Side-chain substitutions in a minibinder against an LXG domain-containing protein

The site on this LXG domain-containing protein from Bacillales posed a problem of mixed chemistry. Its helices presented a long stretch of methionine, leucine and aromatic side chains, bordered by polar and often acidic residues. A binder had to cover the oily surface while accommodating the charges around it. All structures and binding outcomes described here were computed predictions, not measurements.

Target sequence: MSLNVFLGEIDAQSESMVASYHDMIEAMEGLMRAVNEFAFDRELQGKTYDSAKQYFAVTYRPLAQGMICLCEELIRQNQAFPQKFRADVATTDVIENEVRNQIRQLDTQI

Starting binder, 89 residues in four helices: QSISKLSKLLLSIALLTSFASKLVKEAYGINAFDEVSDEEKKEIKKKLKEKIEKENGGGKISDETVDEVYDAMKKTGFSNKIIEKLANR

Each candidate was made from, and compared with, the baseline, meaning the best design up to that point. Residues belong to the binder unless labelled as the target's.

Candidate 1 was V69L+I82L. V69 in helix 3 had rested on target V58 and P62, and I82 in helix 4 on target G66 and L70. Predicted binding was weaker, and no reliable pose emerged. Both substitutions preserved hydrophobicity, so shape probably mattered at one or both positions.

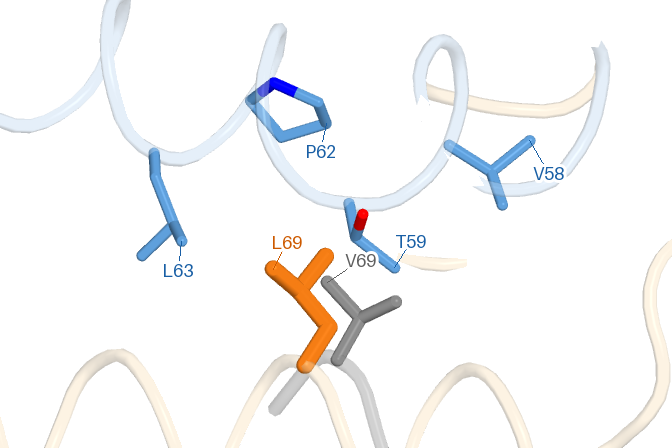
V69L beside target V58, T59, P62 and L63, with the old side chain gray, the new one orange and target residues blue. Only one of the repeated predictions is pictured each time, with dashes for its possible hydrogen bonds; some don't hold up in repeat predictions, and the text doesn't count them.

Candidate 2, L23E+I30F, altered helix 1. L23 had nestled among target Y21, M24, M67 and C71, while I30 met target L70, E73, L74 and Q77. The pair made predicted binding far weaker. The binder could not be placed with confidence; burying a carboxylate at position 23 was a plausible cost, although the bulkier F30 may have contributed.

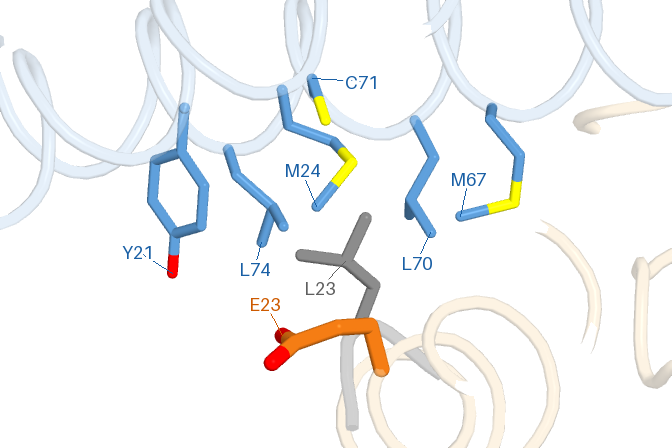
L23E among target Y21, M24, M67, L70, C71 and L74.

Candidate 3 carried S2K+L9R. Near the start of helix 1, S2 had hydrogen-bonded to target D41 and E43, and L9 had lain against target A34, V35, F38 and F56. Binding was predicted to be weaker. With no dependable pose, lost hydrogen bonds and a charge in a nonpolar pocket both remained possible causes.

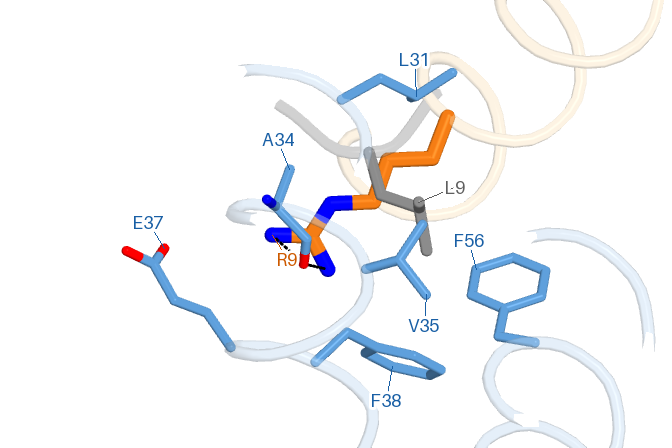
L9R with target A34, V35, F38 and F56.

Candidate 4 was I13E alone, at a helix 1 residue that had contacted target F56 and Y60. Predicted binding became far weaker, with no trustworthy placement. Glutamate probably could not repay the cost of shedding water against these aromatic rings.

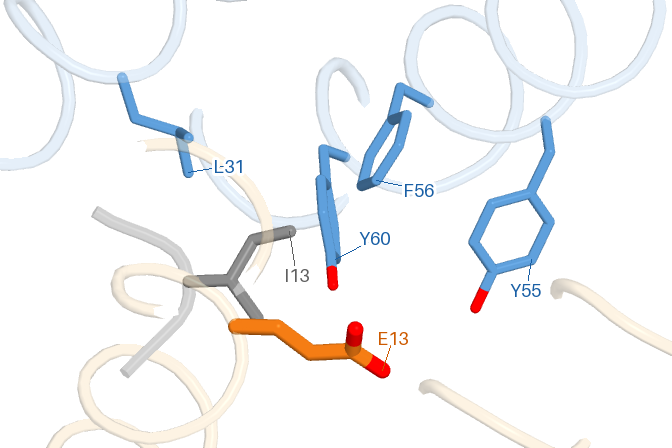
I13E near target L31, Y55, F56 and Y60.

Candidate 5, L23E+M73S, replaced the leucine beside target Y21, M24, M67 and C71 and a helix 3 methionine that had touched target L63. The result was far weaker predicted binding. The pose was uncertain, but each substitution would be expected to remove nonpolar cover from the middle of the site.

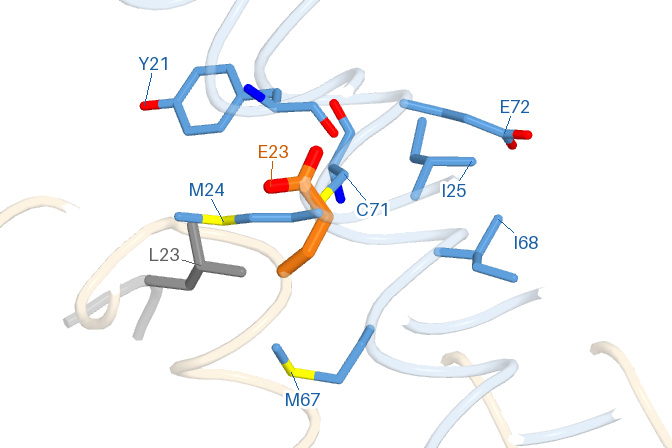
L23E laid onto the earlier design's pose, with target Y21, M24, M67 and C71.

Candidate 6, L9K, changed only the leucine facing target A34, V35, F38 and F56. Predicted binding was weaker, and the complex was poorly defined. Together with candidate 3, this suggested that a long, positively charged side chain was a poor replacement for leucine here, despite the target acids nearby.

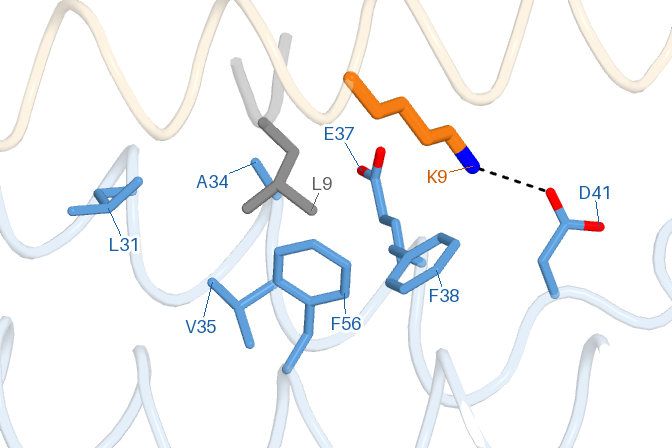
L9K with target A34, V35, E37, F38, D41 and F56.

Candidate 7 was F19L+L23E. F19 had covered target M24, A27 and M28, one helical turn from the pocket holding L23. Predicted binding came out weaker, again without a reliable pose. Every candidate containing L23E had lost ground, consistent with a pocket that disfavored charge, though that substitution was never tested alone.

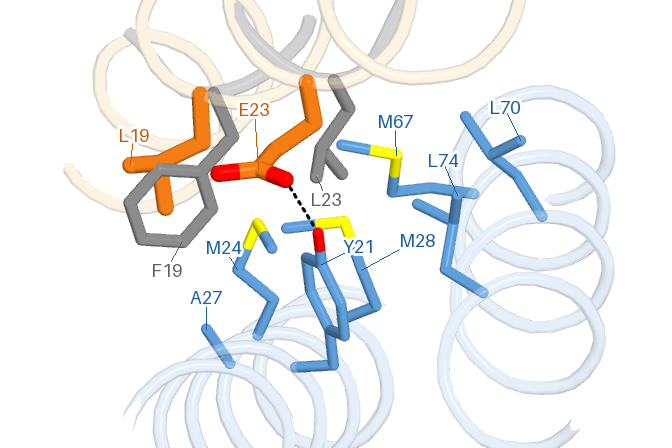
F19L+L23E against target Y21, M24, A27, M28 and M67.

Candidate 8 introduced A72K in helix 3, where alanine had only grazed target L63. Predicted binding was far stronger, and this became the baseline. K72 lay along target T59, Y60 and L63; elsewhere, L86 gained contact with target G66 and L16 lost target Y60. No salt bridge appeared for the lysine, so its methylene chain probably helped by covering surface that alanine could not reach.

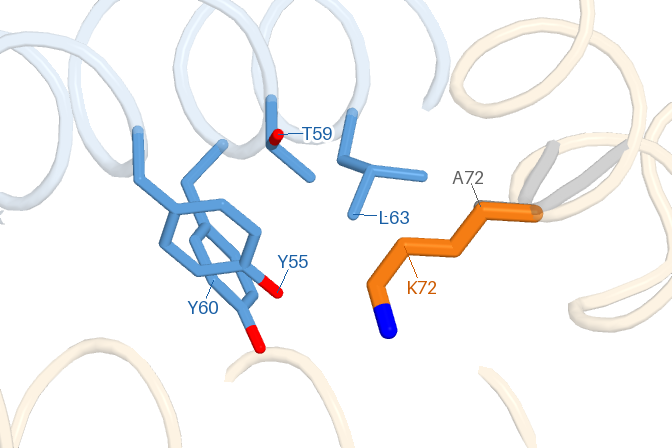
A72K beside target Y55, T59, Y60 and L63.

Candidate 9 was T65Y+I82L. T65 in helix 3 had brushed target V58, and I82 had sat against target G66, C69 and L70. Far weaker binding was predicted, with no dependable pose. I82L had now appeared in two weaker candidates, hinting that isoleucine fitted better over the target glycine, but crowding by tyrosine could also have been responsible.

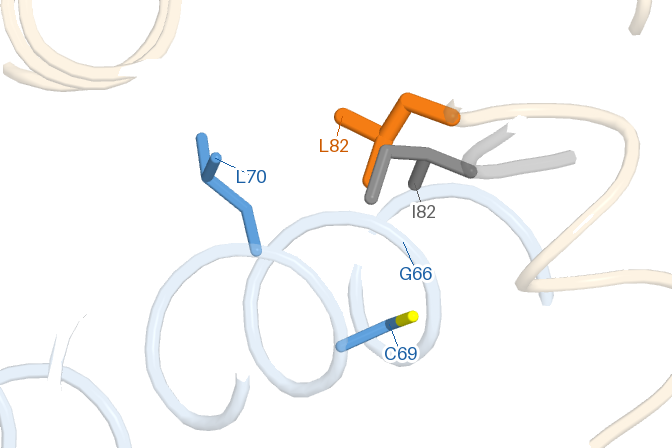
I82L over target G66, C69 and L70.

Candidate 10 combined L15K+A20S+G59I. In helix 1, L15 had skimmed target M28 and A20 had contacted target M67; the loop residue G59 had no steady partner. Predicted binding was stronger, and all three were carried forward. The new contacts were light: K15 with target A27 and M28, S20 with target M67, and I59 with target Q54 and V58. F19 gained target M67, while L16, I30 and V69 lost some packing. These shifts did not clearly explain the gain.

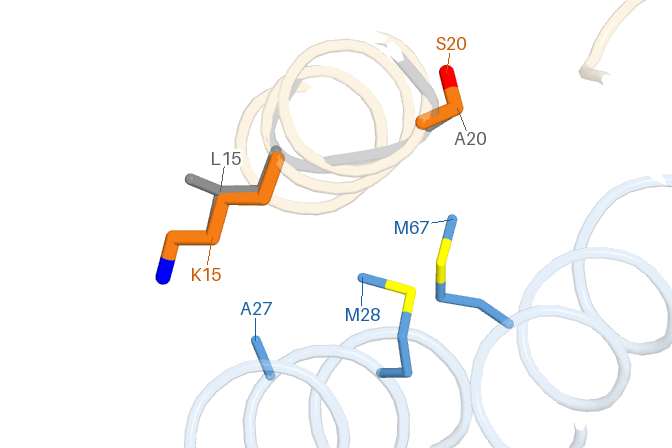
L15K+A20S near target A27, M28 and M67.

Candidate 11 was L16Y+N56V+K85S. L16 in helix 1 had touched target M28, L31 and L63, loop residue N56 had hydrogen-bonded to target R61, and K85 in helix 4 had formed a salt bridge with target E73. Predicted binding was about the same, so the baseline stood. Y16 added target M67, V56 met target A57, and S85 only grazed target C69. Extra packing may have offset the lost polar interactions, or each change may have mattered little.

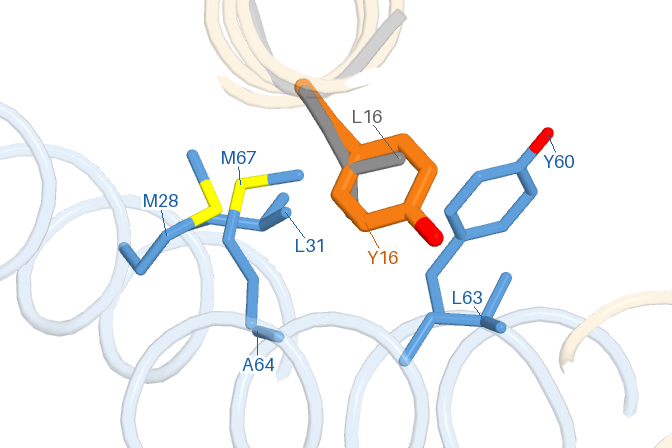
L16Y among target M28, L31, Y60, L63 and M67.

Candidate 12 carried I61S+K72R. Loop residue I61 had lightly touched target V58, and K72 had stretched across target T59, Y60 and L63. Predicted binding turned weaker. S61 had no steady contact, whereas R72 kept the lysine's partners and added hydrogen bonds to target Y55 and Y60. Those bonds may not have repaid the desolvation of arginine, or serine may have loosened the loop.

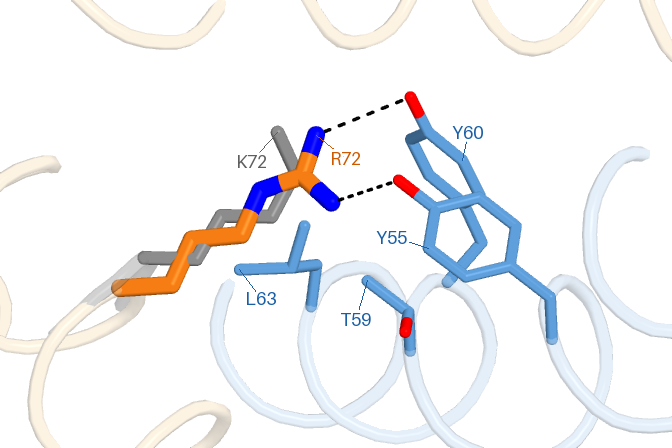
K72R with target Y55, T59, Y60 and L63.

Candidate 13 was S2Y+E55Y+R89Y. S2 had hydrogen-bonded to target D41 and E43, and E55 in helix 2 to target Q65, while the terminal R89 had paired with target E72. Predicted binding was far weaker. Y2 lay against target F38, L44 and Y49, Y55 brushed target R61 and Q65, and Y89 met target Q65. Aromatic packing apparently did not replace the lost polar bonds, though no single position could be blamed.

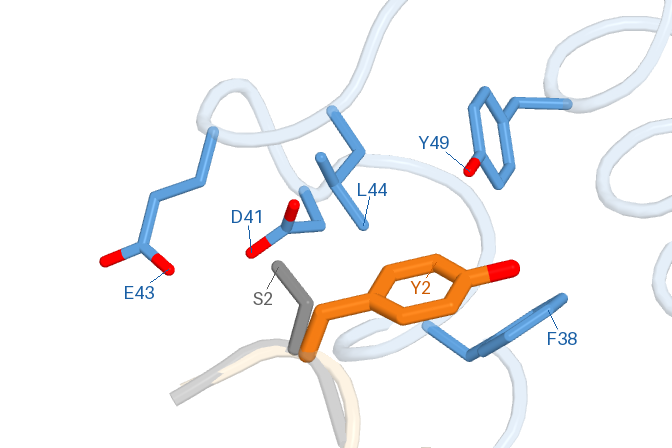
S2Y beside target F38, D41, E43, L44 and Y49.

Candidate 14, K85E, reversed the charge of a residue that had touched target C69 and paired with target E73. Predicted binding was essentially unchanged, and the baseline kept its lysine. E85 retained the contact with target C69 and sat near the like charges of target E72 and E73, but formed a salt bridge with target R76. The new partner probably compensated.

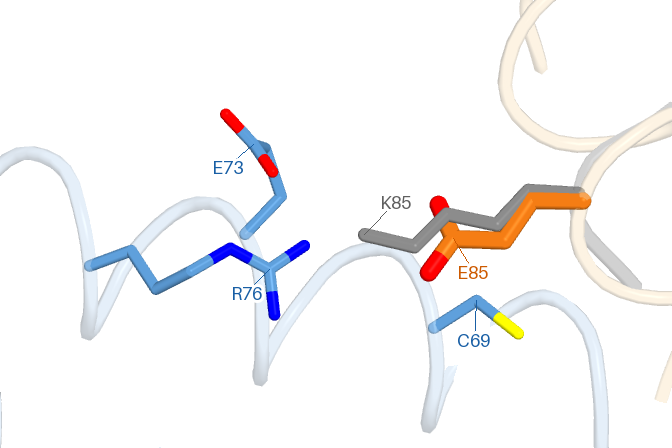
K85E near target C69, E73 and R76.

Candidate 15 was E55H+K81M. E55 had hydrogen-bonded to target Q65, and K81 in helix 4 had scarcely reached target E73. This gave far weaker predicted binding. The pose shifted, with H55 touching target V5 and hydrogen-bonding to target E9, and M81 grazing target M17. Taken with candidate 13, this suggested that E55 helped position the binder, although neither candidate isolated it.

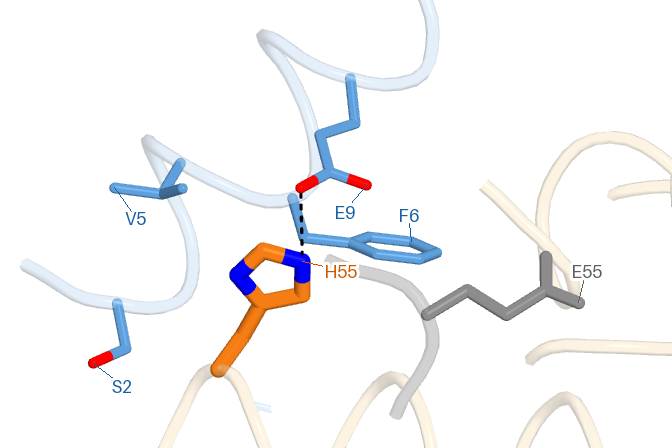
E55H with target S2, V5, F6 and E9, the old binder laid onto the new pose.

Candidate 16 made the substitutions E26I+K51D. E26 in helix 1 had contacted target M17 and hydrogen-bonded to target Y21, while K51 in helix 2 had skimmed target Q65. Binding was predicted to be weaker. I26 turned to target L74, D51 had no steady partner, and E55 lost its hydrogen bond to target Q65. The missing polar bonds may have outweighed the packing regained by L16 and V69.

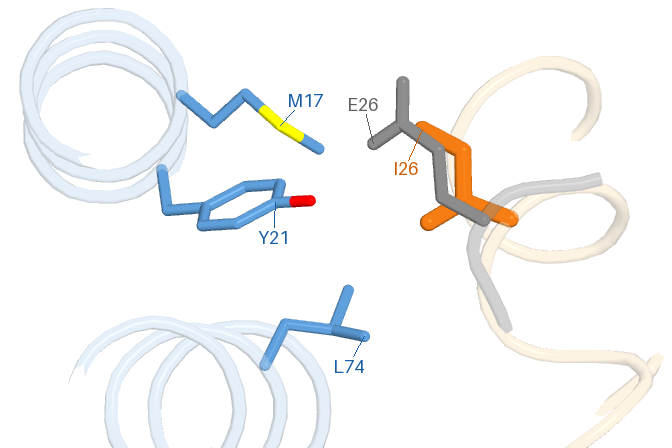
E26I among target M17, Y21 and L74.

Candidate 17 was T76F+L86V. T76 in helix 3 had just reached target L63, and L86 in helix 4 had rested on target G66. Predicted binding grew stronger, and both substitutions were kept. F76 settled against target L63, and V86 against target Q65 and C69. L16 regained target Y60 and M67, and V69 regained target P62, while L23 lost target L70. A better nonpolar fit was the likely reason, with the share of each substitution unresolved.

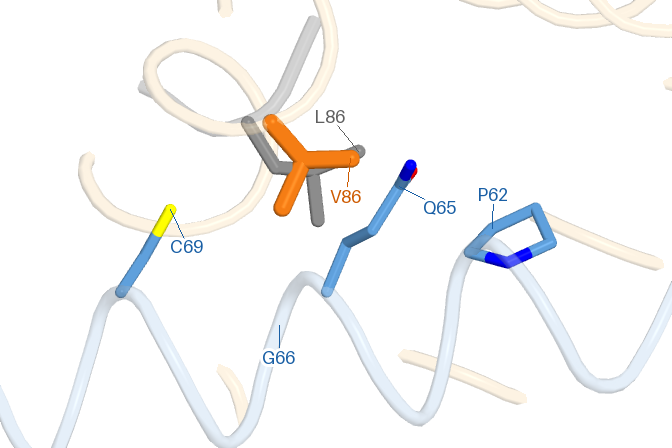
L86V beside target P62, Q65, G66 and C69.

The best design overall was candidate 17, which carried L15K+A20S+G59I+A72K+T76F+L86V. Its modelled interface was confident, and its predicted binding was far stronger than that of the starting binder.

Final sequence: QSISKLSKLLLSIAKLTSFSSKLVKEAYGINAFDEVSDEEKKEIKKKLKEKIEKENGGIKISDETVDEVYDKMKKFGFSNKIIEKVANR

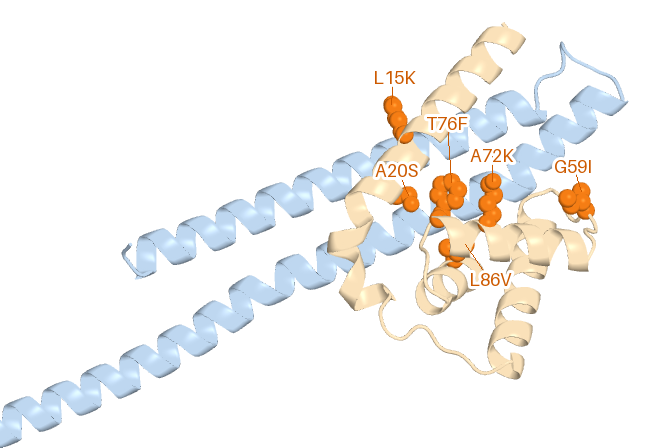
The whole final complex, with the target pale blue, the binder pale orange and side chains that differ from the start as orange spheres.

Against this target, the predictions favored a continuous nonpolar face on helix 1: L9 and I13 against target F38, F56 and Y60, and L16, F19 and L23 over target M24, M28 and M67. Charge was best avoided on that face, most clearly lysine at position 9 and glutamate at 13, and probably glutamate at 23.

Alongside it, the predictions favored covering the target helix from T59 to L70. Lysine at position 72 was the only substitution shown to help on its own, apparently through its reach. M73, F76 and F78 supplied large hydrophobic groups around target L63. Compact, beta-branched residues at 69, 82 and 86 appeared preferable to leucine, though only in combined substitutions.

At the edges, the favored designs kept the polar partners S2, E26, E55 and R89, facing target D41 and E43, Y21, Q65 and E72 respectively. Combinations that replaced them had weaker predicted binding, even when they added packing, whereas position 85 tolerated either charge.